The target was an OmpA family protein from Rhodospirillales, possibly a single domain of it, and the binder was a nanobody. The site comprised a β-strand, a neighbouring helix and nearby loops. All structures and binding outcomes described here were predicted by computation, and none was measured in an assay.

Target sequence: MPSAAGQLTAVIYFGHGSTGLDNNDLSVLRDVVAIQRQNNARILVVGHSSSRTGSTDAVNHRAVNLETSLKRADSVARALRRLGVPAGQVVTEARADNQPVFHEFMPTGEAGNRRAEIYLAY

Starting nanobody: EVQLQASGGGFVQPGGSLRLSCAASGAISNIIRTGWFRQAPGKEREFVSAITTSSGSTHYYADSVKGRFTISRDNSKNTVYLQMNSLRAEDTATYYCAWAASSPPRGIIIYWGQGTQVTVSS

Predicted complex (target, then binder):
């Protein structure tokens, strides 16, 4: 059986500490919405953060990364809902893990850790 | 929009060979990588192989397939291939092709084909 997590369909990258979306990001999300509508898909948005913060405490460092990851996922999810995806079909998740998904296939590096991944499940 | 058609799967005995093909219909601008993934029942989709589309193409392989599988691309036919030799039972899976396109300035869209089944059984 296929995984319930769905297919990785888009990735949005962010600047250091940034959680906001610009018009170019919205263009990517409009493409995602088109695919979602064609398939009546459920969407999972997974936010990630850079390993670097201003904190020197390992516990506080992890908490700041998780907060940033959550804000990234929330920004994308809110944009998807504004673009017409039903609220019941968008779920968010936050991770402090800095390993890019399918890194052999996707660009890597420090900037690559600051991202939101968008999965579609059919 | 863009559709990917994967083909070439089948039943084969251990030690046998198969050649998978993935043809893209429609134009996809800004392709940065094409590749293959596979998914066995009850397992997560895993990376198999990829090839970059830039000049000086780079070939990537999962450790489990190095030396047995060869990825290649025919740009004139908009097609990527996976030659699978010395097949083993653990290669049994549905094989999916994927094409990643850059959506400037900082987004990536991934297009997925339907699967083609490969079954290796004695």
């Amino acid at each position: 059986m296929p995984s319930a997590a769905g297919q990785l369909t888009a990735v949005i990258y962010f600047g250091h500490g940034s959680t906001g979306l610009d018009n170019n990001d919205l263009s990517v999300l409009r493409d995602v919405v088109a695919i979602q509508r064609q398939n009546n898909a459920r969407i999972l948005v997974v936010g990630h953060s850079s390993s670097r913060t201003g904190s020197t405490d390992a516990v506080n460092h992890r908490a700041v990364n998780l907060e940033t990851s959550l804000k990234r996922a929330d920004s994308v999810a809110r944009a998807l809902r504004r673009l017409g995806v039903p609220a019941g079909q968008v779920v968010t998740e936050a991770r402090a893990d800095n390993q890019p998904v399918f890194h052999e296939f996707m660009p890597t590096g420090e900037a690559g850790n600051r991202r939101a991944e968008i999965y579609l499940a059919y | 929009e863009v559709q990917l058609q994967a083909s070439g799967g089948g039943f084969v005995q251990p030690g046998g060979s198969l050649r998978l093909s993935c043809a893209a219909s429609g134009a996809i601008s800004n392709i940065i990588r094409t590749g293959w993934f596979r998914q066995a029942p009850g397992k997560e989709r895993e990376f198999v192989s990829a090839i970059t589309t830039s000049s000086g193409s780079t070939h990537y392989y999962a450790d489990s397939v190095k030396g047995r599988f060869t990825i290649s691309r025919d740009n004139s036919k908009n097609t990527v291939y996976l030659q699978m030799n010395s097949l083993r039972a653990e290669d049994t899976a549905t094989y999916y092709c994927a094409w990643a396109a850059s959506s400037p300035p900082r987004g990536i869209i991934i297009y997925w084909g339907q699967g083609t089944q490969v079954t290796v059984s004695s």

Residues are numbered sequentially along each chain, not by an antibody scheme. In the starting design, which served as the first lead, CDR3 residues Arg106, Ile108 and Ile110 formed backbone hydrogen bonds with Tyr13, Val11 and Thr9 of the target strand, respectively. Binder residues Arg33, Phe37, Phe47, Ala50, Ala98 and Ala100 surrounded Phe105, in a target loop.

## Variant 1: G35S

The CDR1 substitution G35S underperformed the starting design in silico. Like glycine, serine only grazed target Phe105, but the packing nearby shifted: binder Arg33 and Ala50 lost their packing against that ring, while Ile110 gained it. Even a small side chain here may have disturbed the pocket.

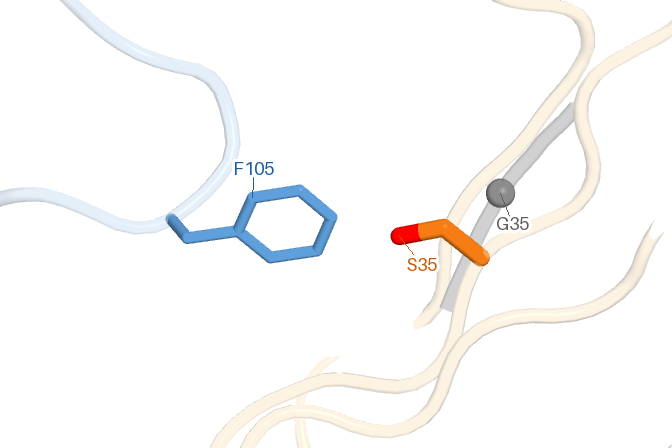
G35S beside target Phe105, with the old residue in gray, the new one in orange and the target in blue. Dashes in these pictures mark polar contacts in a single prediction; some don't hold up in repeat predictions, and the text doesn't count them.

## Variant 2: R33K+G35D+A98T

R33K+G35D+A98T underperformed the current lead by a wide margin in silico, and no reliable binding pose emerged. All three positions, in CDR1 and CDR3, had bordered target Phe105. A carboxylate is costly to bury beside a nonpolar ring, making Asp35 a plausible cause, although its effect was not isolated.

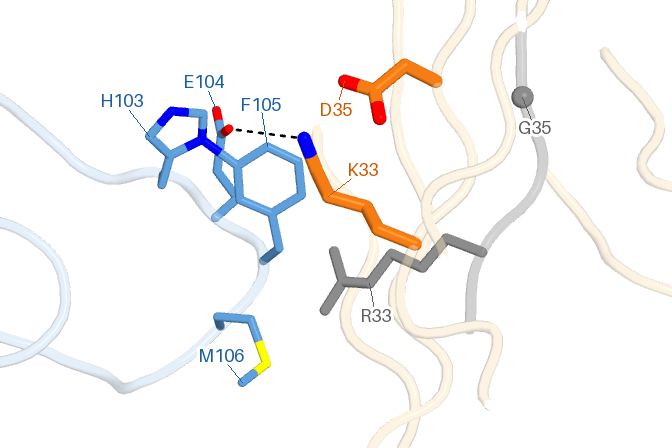
R33K and G35D with target His103, Glu104, Phe105 and Met106.

## Variant 3: R33Q+G35S+I109V

In silico, R33Q+G35S+I109V greatly underperformed the current lead. Binder Arg33 had hydrogen-bonded to the backbone of target Glu104 and lain against Phe105, while Ile109 in CDR3 had only brushed the strand and helix. The variant could not be placed confidently, so the contacts did not reveal what the other substitutions added to the cost of G35S.

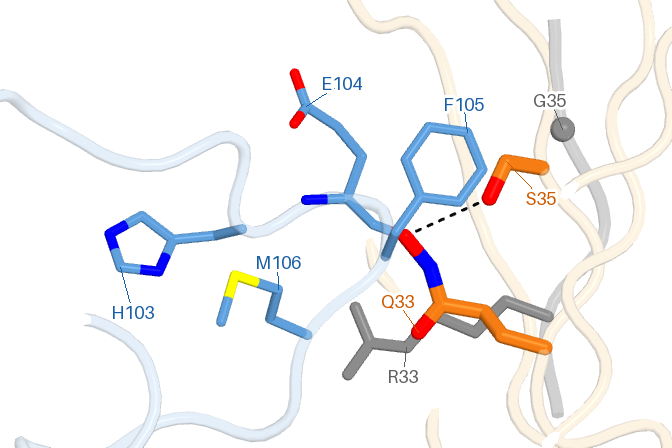
R33Q and G35S with target residues His103 through Met106.

## Variant 4: G35N+P104R+R106K

The combination G35N+P104R+R106K underperformed in silico. Binder Arg106 had packed against target Tyr13, hydrogen-bonded to its backbone and formed a salt bridge with Asp25. Lysine replaced all this with a salt bridge to Asp22. Binder Arg104 remained peripheral, and Asn35 met target Phe105 as binder Ala50 lost it. Either the strand or the pocket changes could have been responsible.

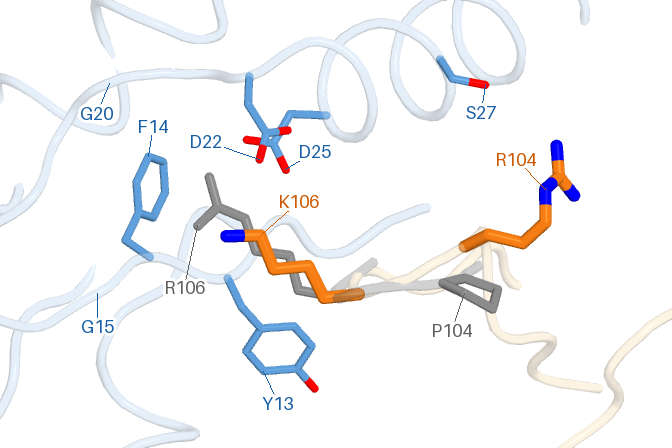
R106K and P104R with target residues including Tyr13, Asp22, Asp25 and Ser27.

## Variant 5: S103D

S103D, in CDR3, roughly matched the current lead in silico and was not carried forward. Serine had skimmed Val28 on the target helix, and aspartate made similarly faint contact with Ser27 and Val28. Binder Arg106 lost its hydrogen bonds to target Tyr13 without evident cost, suggesting that these bonds alone were not decisive.

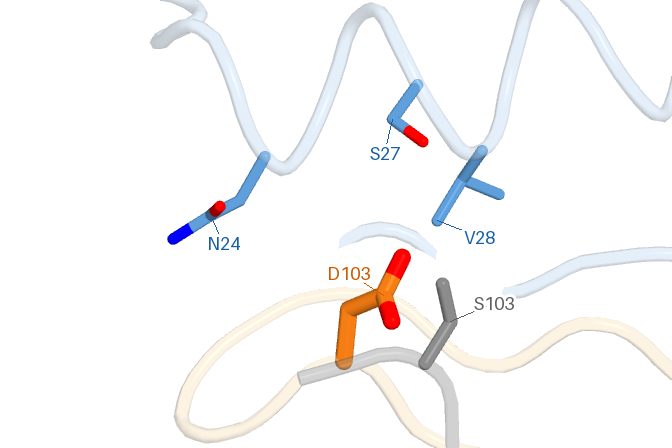
S103D with target Asn24, Ser27 and Val28.

## Variant 6: G35P+I108V

With G35P+I108V, the design underperformed in silico. Binder Val108 kept the backbone bond to target Val11, but the shorter side chain lost isoleucine's packing against Tyr13, Met106 and Pro107. Binder Pro35 pressed against target Phe105, and binder Ala50 again lost that contact. Reduced hydrophobic coverage and a crowded pocket were both plausible explanations.

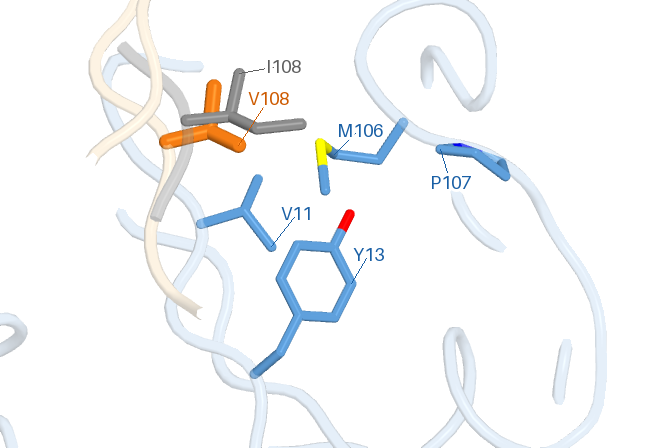
I108V with target Val11, Tyr13, Met106 and Pro107.

## Variant 7: I110D

The single CDR3 substitution I110D severely underperformed in silico. Isoleucine had bridged the target's strand and loop by packing against Leu8, Thr9 and Met106, whereas aspartate yielded no dependable pose. A short, charged side chain probably could neither fill this largely nonpolar space nor repay the cost of shedding water.

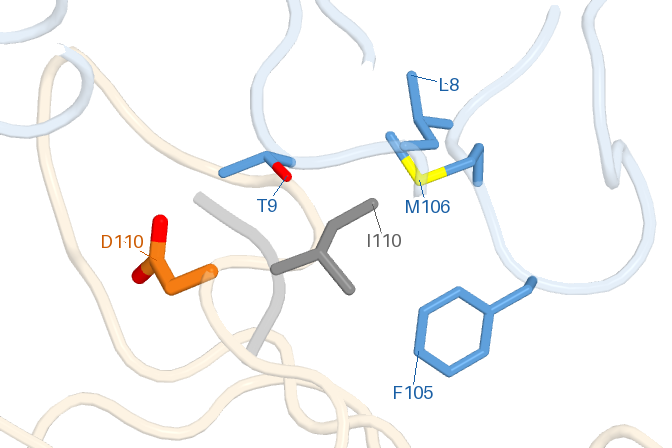
I110D, laid onto the earlier design's pose, with target Leu8, Thr9, Phe105 and Met106.

## Variant 8: R33T+I110Y

R33T+I110Y underperformed the current lead in silico. Binder Tyr110 preserved the strand pairing and reached target Ala10, Val11 and Phe105, hydrogen-bonding to the backbone of the last. However, binder positions 108 and 110 both lost target Met106, Ile108 also lost Pro107, and Thr33 lacked arginine's bond to target Glu104. These losses at the loop may have outweighed the gains.

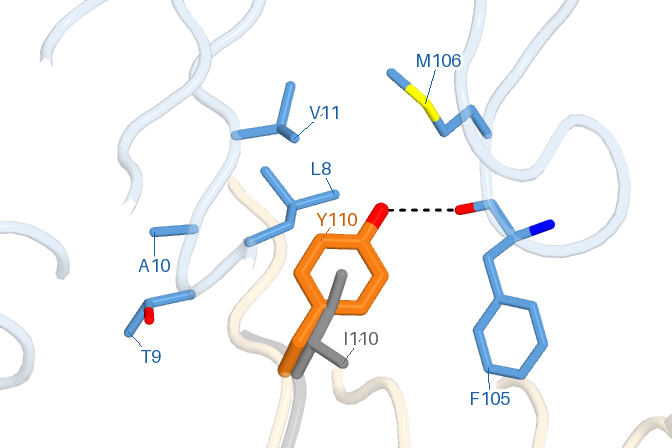
I110Y with target Leu8 through Val11, Phe105 and Met106.

## Variant 9: T52E+T53V+I110A

In silico, T52E+T53V+I110A underperformed heavily, leaving the binding pose uncertain. Neither CDR2 threonine had touched the target consistently, so removing most of the hydrophobic side chain of binder Ile110 was the likeliest cause. An indirect effect through CDR2 could not be excluded.

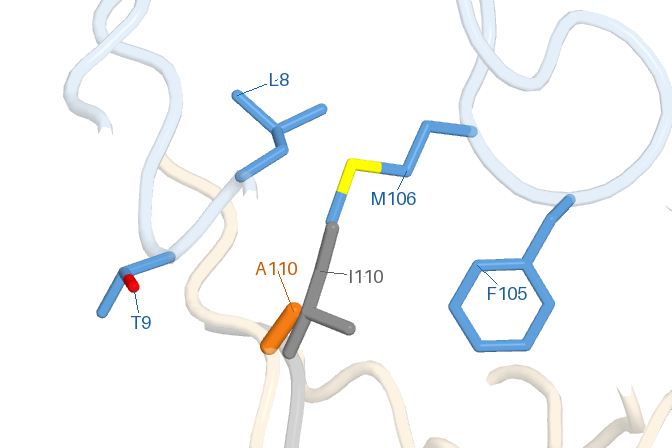
I110A with target Leu8, Thr9, Phe105 and Met106.

## Variant 10: A101K

A101K outperformed the starting design in silico and became the current lead. Neither alanine nor lysine at this CDR3 position made a persistent contact with the target, so the contacts did not explain the gain. Longer-range attraction to the acidic residues of the target helix was one possibility.

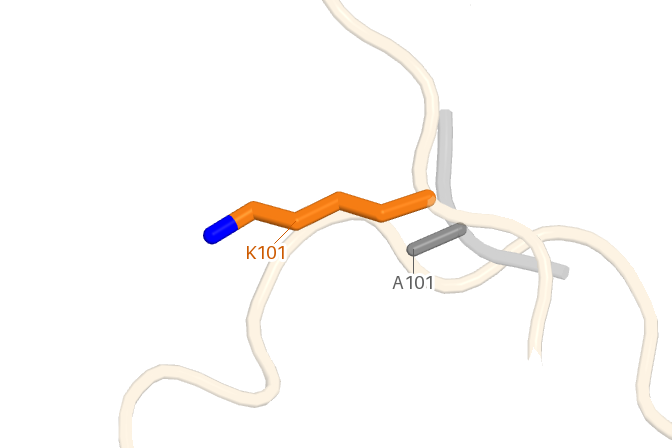
A101K, with no target residue close enough to be drawn.

## Variant 11: I108F+I109V

I108F+I109V performed about level with the current lead in silico and was set aside. Binder Phe108 retained the backbone bond to target Val11 and packed against that residue in place of Pro107, while Val109 added target Val28 to its Asp31 contact. Binder Arg106 gained a salt bridge to target Asp22 but lost a hydrogen bond to Gly20. The exchanges appeared to balance.

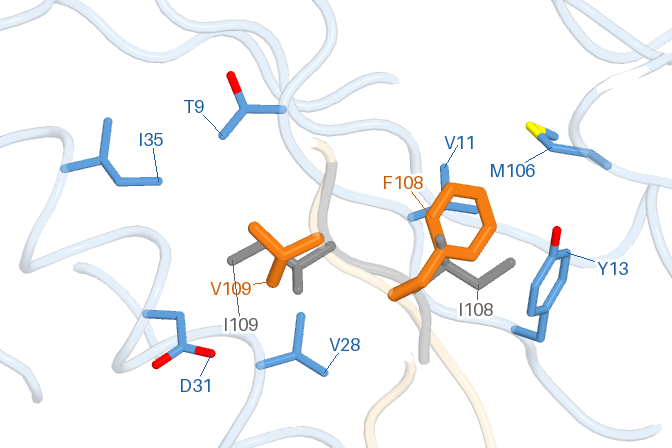
I108F and I109V with target residues including Val11, Tyr13, Val28, Asp31 and Met106.

## Variant 12: R33K+A100L

The pair R33K+A100L outperformed the current lead in silico and was carried forward with A101K. At binder position 33, the hydrogen bond moved from the backbone of target Glu104 to that of Phe105. Binder Leu100 offered the ring more nonpolar surface than alanine had, and Lys101 now formed a salt bridge with target Asp31. A snugger pocket was a reasonable inference, but neither substitution was tested alone.

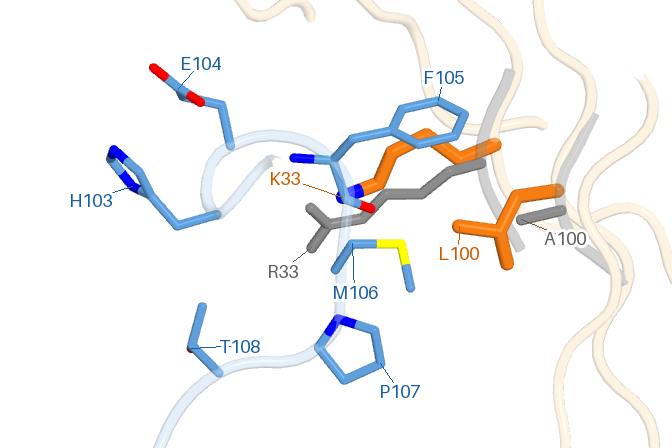
R33K and A100L with target residues His103 through Thr108.

## Variant 13: S103R+I108F+I109V

In silico, S103R+I108F+I109V outperformed the current lead and replaced it. Where serine had scarcely reached the helix, binder Arg103 lay against target Ser27 and Val28 and formed a salt bridge with Asp31. Binder Phe108 covered target Tyr13, Met106 and Pro107, Val109 kept only Asp31, and Leu100 gained Met106. Since I108F+I109V had been neutral, arginine probably contributed, although the lead had changed between those tests.

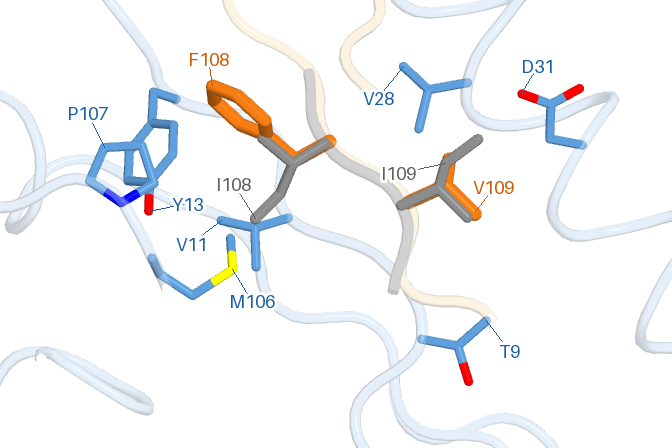
I108F and I109V with target residues including Val11, Tyr13, Asp31, Met106 and Pro107.

## Variant 14: P105T

The CDR3 substitution P105T underperformed in silico and was dropped. Binder Pro105 had rested against Asn24 of the target helix, which threonine hardly reached. Proline also restricts the backbone, so its removal may have loosened CDR3.

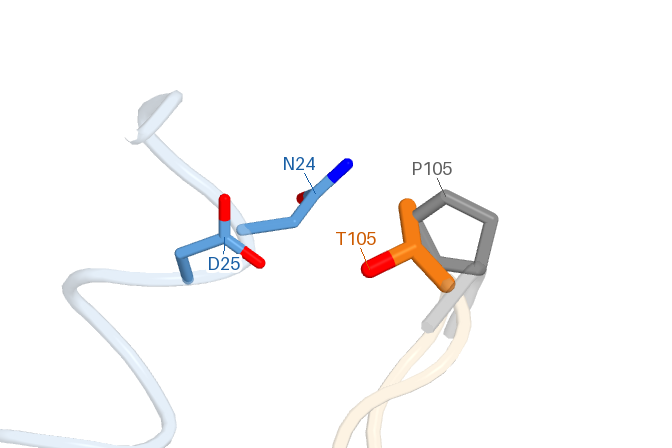
P105T with target Asn24 and Asp25.

## Variant 15: L100N

With L100N, the design underperformed the current lead in silico. Asparagine still contacted target Phe105 and hydrogen-bonded to its backbone, but lost Met106. Binder Lys33 shifted its bond to target Glu104, and Lys101 lost its salt bridge to target Asp31. The new polar contact apparently did not compensate for these changes.

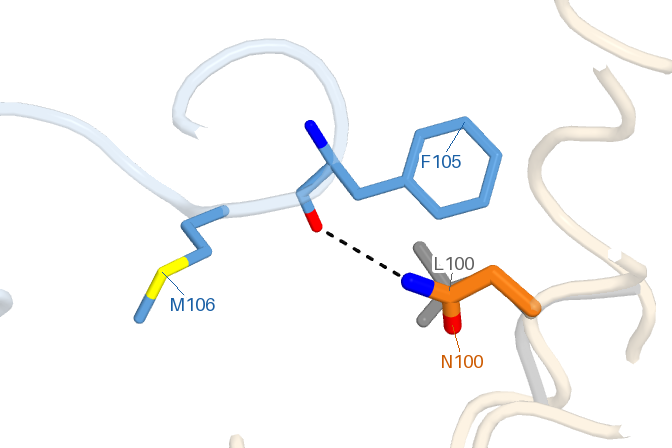
L100N with target Phe105 and Met106.

## The resulting design

Variant 13 was the best overall. It carried R33K+A100L+A101K+S103R+I108F+I109V and far outperformed the starting design in silico, with a confidently predicted interface.

Final nanobody: EVQLQASGGGFVQPGGSLRLSCAASGAISNIIKTGWFRQAPGKEREFVSAITTSSGSTHYYADSVKGRFTISRDNSKNTVYLQMNSLRAEDTATYYCAWLKSRPPRGFVIYWGQGTQVTVSS

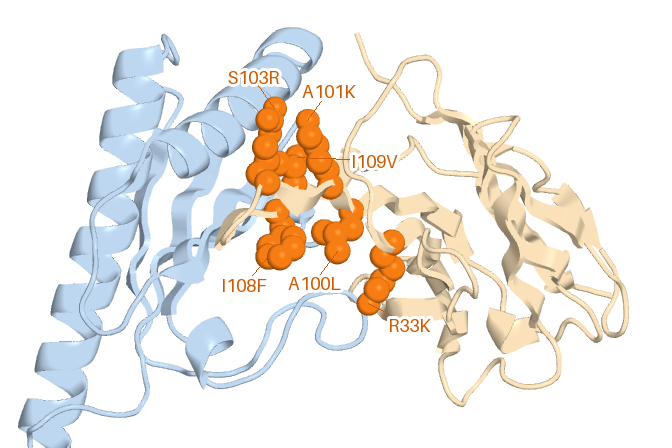
The final complex, with the target in pale blue, the binder in pale orange and side chains that differ from the start as orange spheres.

## What the target favored

The predictions favored a CDR3 that paired with the target strand while packing hydrophobic side chains against the adjacent loop. Isoleucine suited binder position 110, and isoleucine or phenylalanine suited 108. Around target Phe105, the preferred pocket kept binder Gly35 and combined Lys33 with nonpolar Leu100. Toward the helix, the predictions favored positive charge, with binder Lys101 and Arg103 at target Asp31 and Arg106 at target Asp25, alongside a retained Pro105.

The clearest changes to avoid, each unfavorable alone in the predictions, were aspartate at binder position 110, serine at 35, asparagine at 100 and threonine at 105. Evidence against other residues at 35, lysine at 106, valine at 108 and alanine or tyrosine at 110 came only from combinations. Overall, predicted binding was best when the nonpolar packing around target Phe105 and Met106 was preserved and complementary charges were added beside it.